# Fitting a minibinder to a loop surface of arsenate reductase

A surface made mostly of loops poses a difficult chemical problem. Its exposed amides, carbonyls and polar side chains are already well served by water, and a binder must replace whatever hydrogen bonds it displaces. The site on arsenate reductase was of this kind, mixing acidic, polar and hydrophobic residues, and an 87-residue minibinder met it mainly with β-strands. All structures and outcomes described here were computed, and none was measured.

Target sequence: MSKKIIYFLCTGNSCRSQMAEGFGKHYLSDEWEVYSAGMEAHGLNPNAVKAMNEVGIDISDQTSDLIHIDLLNNADFVVTLCGDAADKCPLTPAHVKREHWGFDDPAKAEGTKEERWMVFQRVRDEIGARIKKFAETGE

Starting binder sequence: DDKNETRARVRLNDDVELEVKAKFDGDEVRVRIYDDDGDFTSAIRVSLNSELTVELEDGKLKVKAEGNKVTFESDKGYKVTITLKKQ

Computed backbone of the complex, before any changes:
Amino acid sequence: MSKKIIYFLCTGNSCRSQMAEGFGKHYLSDEWEVYSAGMEAHGLNPNAVKAMNEVGIDISDQTSDLIHIDLLNNADFVVTLCGDAADKCPLTPAHVKREHWGFDDPAKAEGTKEERWMVFQRVRDEIGARIKKFAETGE
Amino acid sequence: DDKNETRARVRLNDDVELEVKAKFDGDEVRVRIYDDDGDFTSAIRVSLNSELTVELEDGKLKVKAEGNKVTFESDKGYKVTITLKKQ
């Protein structure tokens, strides 16, 4: 039995969708193949790697990717993590479930280094909790 | 320690030099980027015959894949081209 495909999308595929891929592989891998991509591919952000490492999830082998149209069209579930991705995501066939789970952009956080890091950690935790809820409830 | 991985250095600006590593990953090129100290800075996958721009803390790095070659060019004009090993 092949696994279902979940595709996490963000604009640059640098932070939020990368962390979502990490949590997705951690919580969903029994039933789901987990991917992420962006409208642009700006590179895996090392703060996302550090933030995920703090919670025991190693995403250092992930890459920033543009959307693959074949994967998008064959996904079972497409989740957008920012408003720009929700607005710009290409059309998908009717069988593709689409939802928007919006989160702040941690890379745009302002303040001291410590304050910006705390925003990064908060957004990481929010994404993790949302994906854990999906794993447990299906929703 | 990947046998098919090709390594080079590219200067991002007058103060910063990076180590870049690239290999084929199917019909795409997987690129990993490290700073002077060997610390990971970013990773990207670029399709053959295309280019993408990696946003880094200290500048931008354009990555262009053509045939078996990858060109890295900083927004300051520093540039290196590497030839990838066969798959």
């Amino acid at each position: 039995m092949s696994k279902k495909i979940i595709y996490f999308l963000c604009t640059g595929n640098s932070c939020r969708s990368q962390m979502a891929e990490g949590f997705g592989k951690h919580y969903l891998s029994d039933e789901w193949e987990v991917y992420s991509a962006g409208m642009e591919a700006h590179g895996l952000n090392p703060n996302a790697v550090k933030a995920m490492n703090e919670v025991g999830i190693d995403i250092s082998d992930q890459t920033s990717d543009l959307i693959h149209i074949d994967l998008l069209n064959n996904a079972d579930f497409v989740v957008t993590l920012c408003g720009d991705a929700a607005d710009k995501c290409p059309l998908t066939p009717a069988h593709v479930k689409r939802e928007h789970w919006g989160f702040d952009d941690p890379a745009k956080a302002e303040g001291t280094k410590e304050e910006r890091w705390m925003v990064f950690q908060r957004v990481r935790d929010e994404i993790g909790a949302r994906i854990k809820k999906f794993a447990e409830t299906g929703e | 320690d990947d046998k098919n991985e090709t390594r080079a250095r590219v200067r991002l600006n007058d103060d910063v030099e990076l180590e870049v590593k690239a290999k084929f990953d199917g019909d795409e090129v997987r690129v990993r980027i490290y700073d002077d100290d060997g610390d990971f800075t970013s990773a990207i996958r670029v399709s053959l015959n295309s280019e993408l721009t990696v946003e880094l803390e200290d500048g931008k790095l354009k990555v262009k894949a053509e045939g078996n070659k990858v060109t890295f060019e900083s927004d300051k004009g520093y540039k290196v081209t590497i030839t990838l090993k066969k798959q």

Each mutation was made in the parent sequence, meaning the best design at that point, and was compared with it.

## Trial 1: R32→E

Binder R32, on strand 3, hydrogen-bonded to the backbone of target S60. With R32→E, predicted affinity was diminished versus the parent sequence. The variant could not be placed reliably on the target. Glutamate cannot donate that bond, and its charge may also have been unwelcome near target D61.

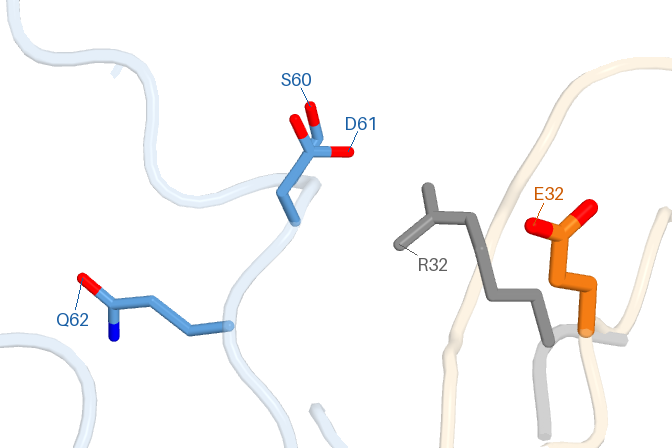
R32→E beside target S60, D61 and Q62, with the old side chain gray, the new one orange and target residues blue. The close-ups each come from a single predicted structure, whose polar contacts are dashed; the text counts only contacts that most of the models share.

## Trial 2: F40→M

Binder F40, in a loop, rested against target L44, P46 and V49. The F40→M change was predicted to hurt binding. Its binding geometry was uncertain, but a flexible methionine probably covered this hydrophobic patch less well than a rigid, flat ring.

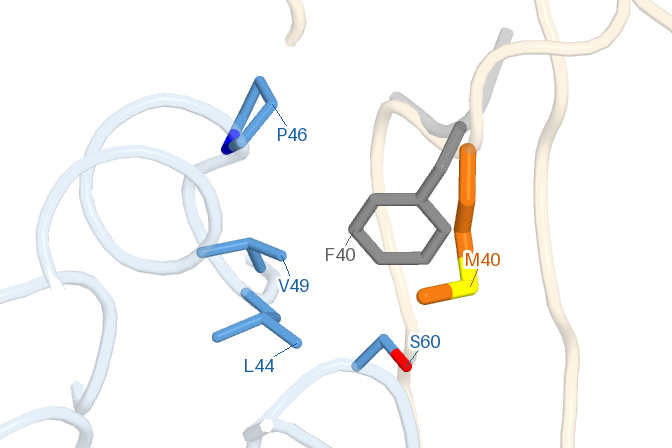
F40→M laid onto the parent's pose, with target L44, P46, V49 and S60.

## Trial 3: S42→G

Binder S42, on strand 4, hydrogen-bonded to the backbone of target L44. Weaker binding was computed for S42→G, and no dependable complex emerged. Glycine lacks the hydroxyl and tends to loosen a strand, and either could account for the loss.

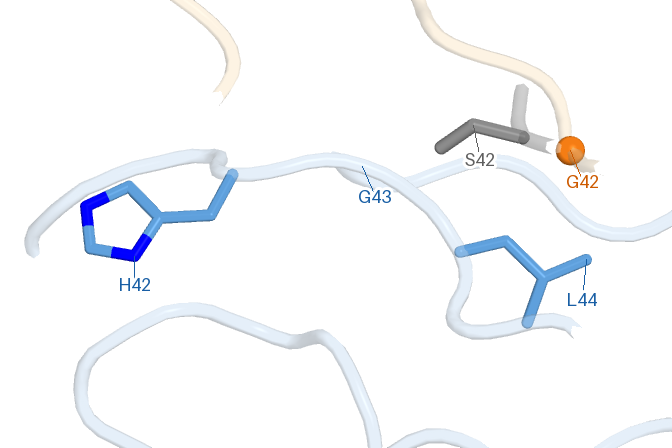
S42→G laid onto the parent's pose, with target H42, G43 and L44.

## Trial 4: A43→S

Binder A43, on strand 4, made backbone-to-backbone hydrogen bonds with target L44 and S64 and lay against target T63. When A43→S was examined, modelled binding was diminished. The new contacts were uncertain, though a hydroxyl buried without a partner would be a plausible cost.

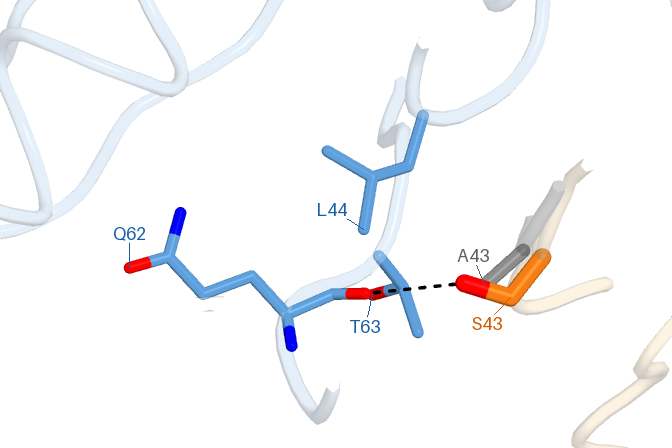
A43→S beside target L44, Q62 and T63.

## Trial 5: T41→A

Binder T41, on strand 4, only grazed target L44 and P46. With T41→A swapped in, the design was predicted to be a far stronger binder, and it became the parent sequence. Alanine brushed the same residues just as lightly, so the contacts did not explain the gain. A smaller side chain may have let the neighboring binder residues settle better.

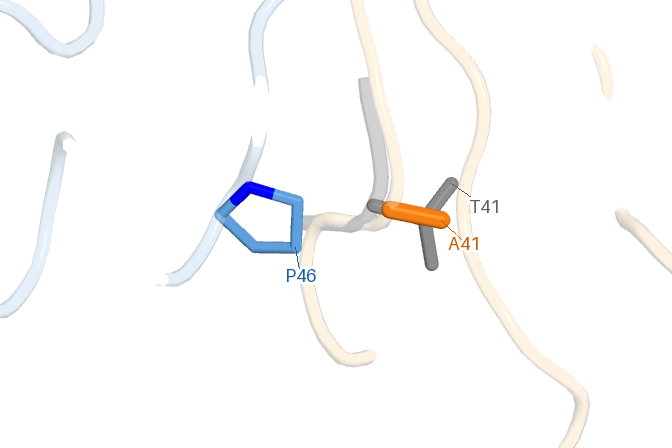
T41→A beside target P46.

## Trial 6: F40→Y

The ring of binder F40 still covered target L44, P46 and V49. Variant F40→Y behaved in the prediction as a severely compromised binder, with no trustworthy placement. Tyrosine adds only a hydroxyl, which suggested that the ring's tip had no room for a polar group. Alongside the methionine result, this pointed to a need for both the shape and the nonpolar character of phenylalanine.

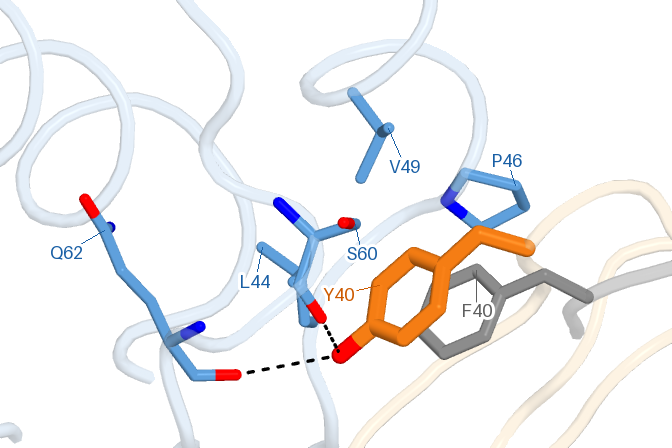
F40→Y among target L44, P46, V49, S60 and Q62.

## Trial 7: R32→V

Binder R32 still reached the backbone of target S60. With R32→V, predicted affinity was roughly retained, and the parent sequence was kept. Valine made no persistent target contact, so the hydrogen bond appeared dispensable. The earlier glutamate penalty may therefore have come from its charge, although that trial used a different parent sequence.

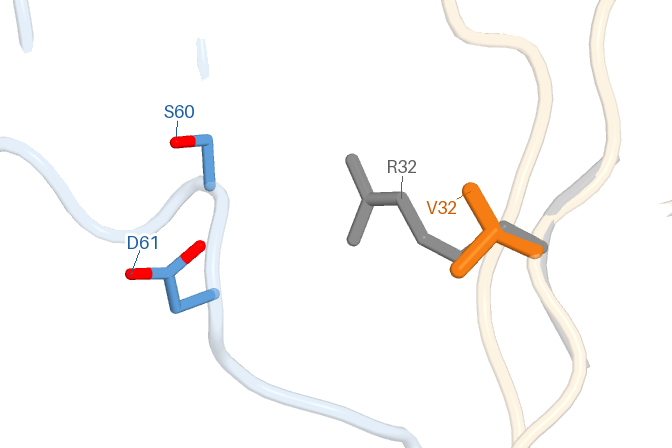
R32→V beside target S60 and D61.

## Trial 8: V54→N

Binder V54, on strand 5, made glancing contact with target H42 and G43. The V54→N change was predicted to hurt binding badly and left the complex poorly defined. Such light contacts did not explain so large a loss. Valine favors β-structure and may have supported the sheet in a way that polar asparagine could not.

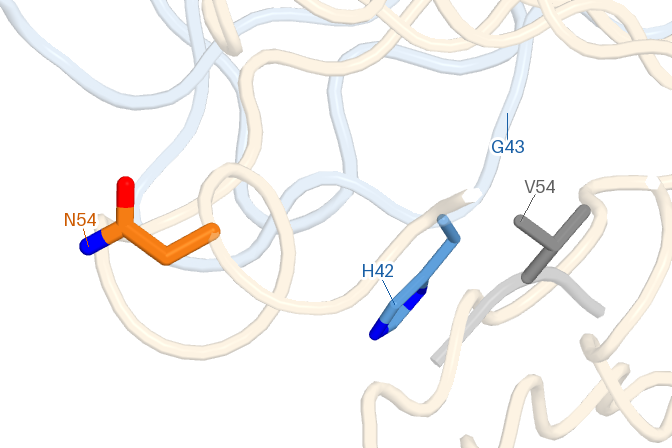
V54→N laid onto the parent's pose, with target H42 and G43.

## Trial 9: A41→Y

Binder A41 lay just within reach of target L44 and P46. The computation for A41→Y gave weaker binding, so alanine stayed. Despite its size, tyrosine only skimmed the same residues, leaving the cause unclear. With both threonine and tyrosine ranked below alanine, the position seemed to prefer a small side chain.

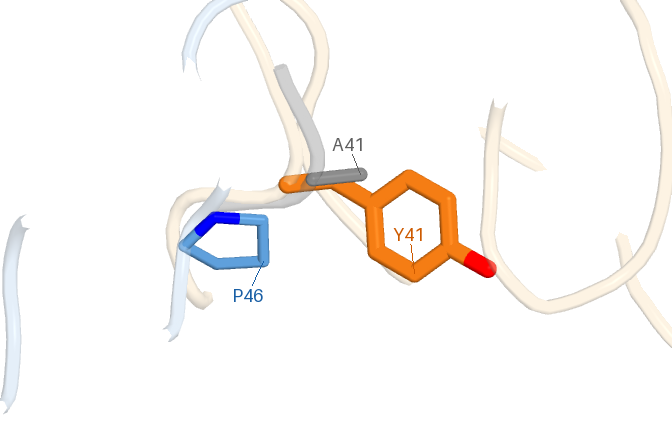
Binder A41→Y beside target P46.

## Trial 10: A43→D

Binder A43 held its methyl group against target T63 while pairing with the backbone of target L44 and S64. On examination, A43→D greatly diminished predicted binding. No reliable arrangement was found. A carboxylate here would probably have had to shed water in a cramped space near target carbonyls.

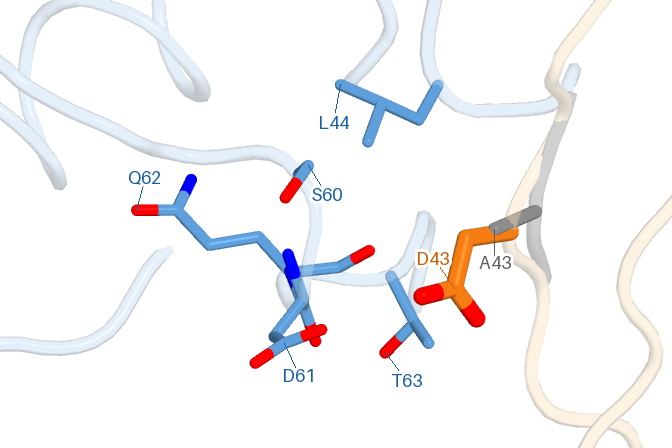
A43→D laid onto the parent's pose, with target L44, S60, D61, Q62 and T63.

## Trial 11: A43→V

The same binder alanine, next to target L44, T63 and S64, was replaced with a branched, nonpolar residue. With A43→V, the design ended up a far weaker binder in the prediction, and its position on the target was uncertain. Polar, charged and hydrophobic replacements had now all lost ground. Size was the likely common cause, since extra bulk could hold the paired backbones apart.

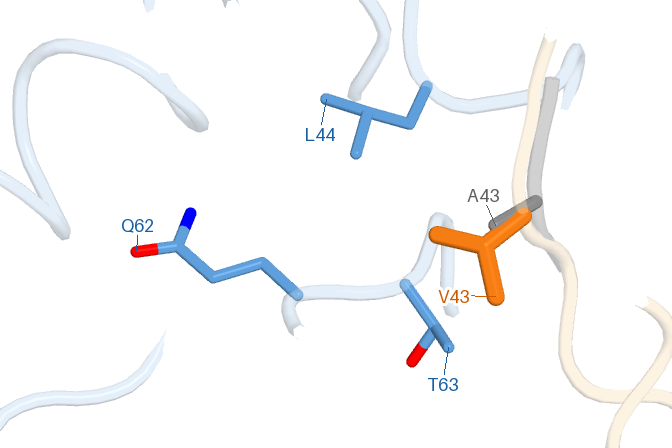
A43→V laid onto the parent's pose, with target L44, Q62 and T63.

## Trial 12: E55→L

Binder E55, on strand 5, leaned on target H42 and shared a backbone-to-backbone hydrogen bond with it. Variant E55→L was modelled as an improved binder and became the parent sequence, keeping T41→A. Leucine preserved both interactions, so no new contact explained the gain. It may have offered the histidine ring a surface that was cheaper to bury than a carboxylate.

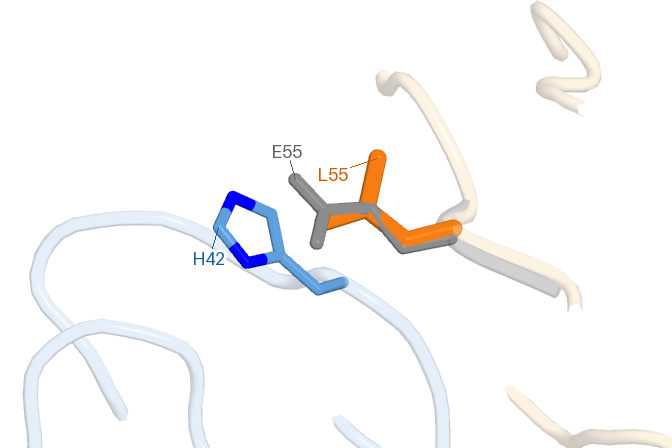
E55→L beside target H42.

## Trial 13: E28→R

Binder E28, on strand 3, hydrogen-bonded to target H68. Expected affinity after E28→R stayed near that of the parent sequence, and the mutation was not carried forward. Arginine made only faint contact with the histidine. Tolerance of a charge reversal suggested that the original hydrogen bond contributed little.

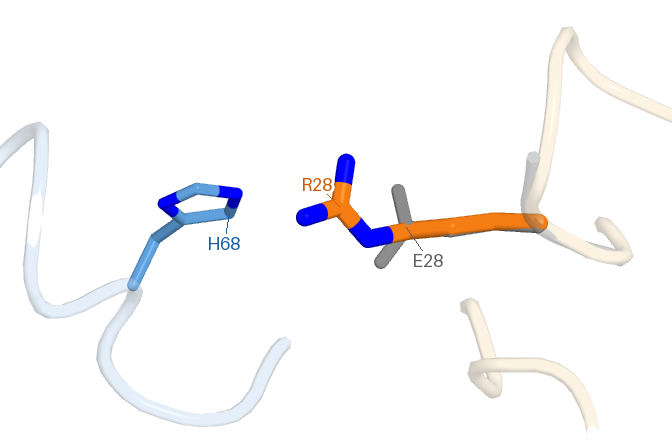
E28→R beside target H68.

## Trial 14: R45→K

Binder R45, on strand 4, hydrogen-bonded to target T63, paired its backbone with that of target S64, and lay against target D65 in a salt bridge. The R45→K change was predicted to be about neutral for binding, and arginine stayed. Lysine kept the backbone bond and touched T63 and D65, but lacked the T63 hydrogen bond and the salt bridge. A long, positive side chain was apparently enough.

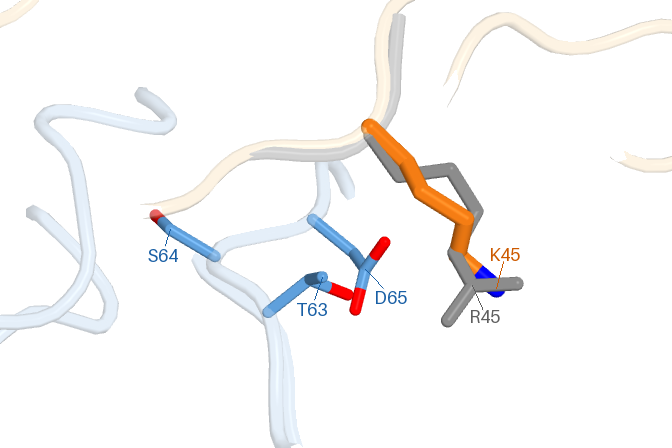
R45→K beside target T63, S64 and D65.

## Trial 15: R45→E

This mutation reversed the charge of binder R45, which engaged target T63, S64 and D65. Much weaker binding was computed for R45→E. Glutamate kept the hydrogen bonds to T63 and S64 and rested on T63, but put negative charge close to D65. Because lysine had lost the salt bridge without evident cost, repulsion was the likelier explanation.

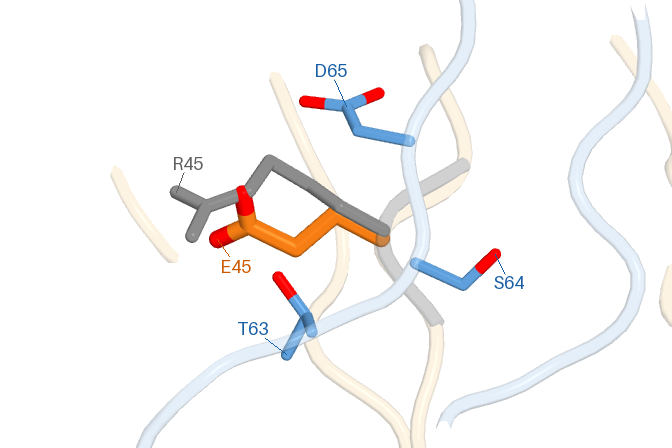
R45→E beside target T63, S64 and D65.

## Trial 16: S47→P

Binder S47, on strand 4, had no lasting contact with the target. When S47→P was examined, predicted binding was enhanced, and the mutation joined the parent sequence. Proline settled against target L66. Elsewhere, binder I44 gained contact with target A41 and S64, and binder R45 with target T63, while binder L52 lost contact with target A41. The ring probably supplied useful nonpolar surface, and its rigidity may have adjusted how the strand sat.

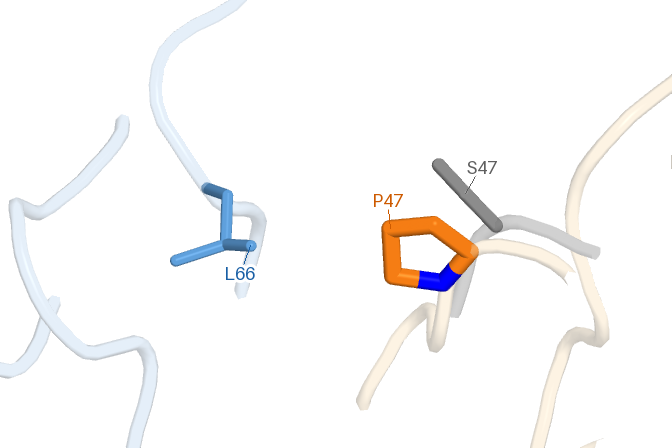
S47→P beside target L66.

## What this target wants from a binder

The best design carried T41→A + E55→L + S47→P. It was predicted to bind far better than the start, and its interface was modelled with confidence.

Final binder sequence: DDKNETRARVRLNDDVELEVKAKFDGDEVRVRIYDDDGDFASAIRVPLNSELTVLLEDGKLKVKAEGNKVTFESDKGYKVTITLKKQ

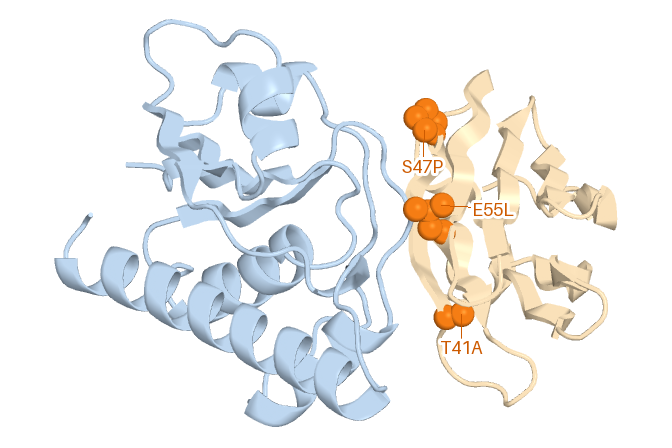
The final complex, with the target pale blue, the binder pale orange and side chains that differ from the start as orange spheres.

The predictions favored a binder whose strands lay close enough to pair with the backbone of target H42, L44 and S64. At the center, they favored small alanines at binder positions 41 and 43, serine over glycine at 42, and phenylalanine at 40 over target L44, P46 and V49. Around this core they preferred nonpolar binder residues: valine at 54, leucine at 55 against target H42, and proline at 47 against target L66. Binder position 45 suited a positive side chain, arginine or lysine, near target D65.

The side-chain hydrogen bonds from binder positions 28 and 32 appeared optional. In the binder, the predictions argued against negative charge at 32 or 45, side chains larger than alanine at 41 or 43, methionine or tyrosine at 40, and polar asparagine at 54.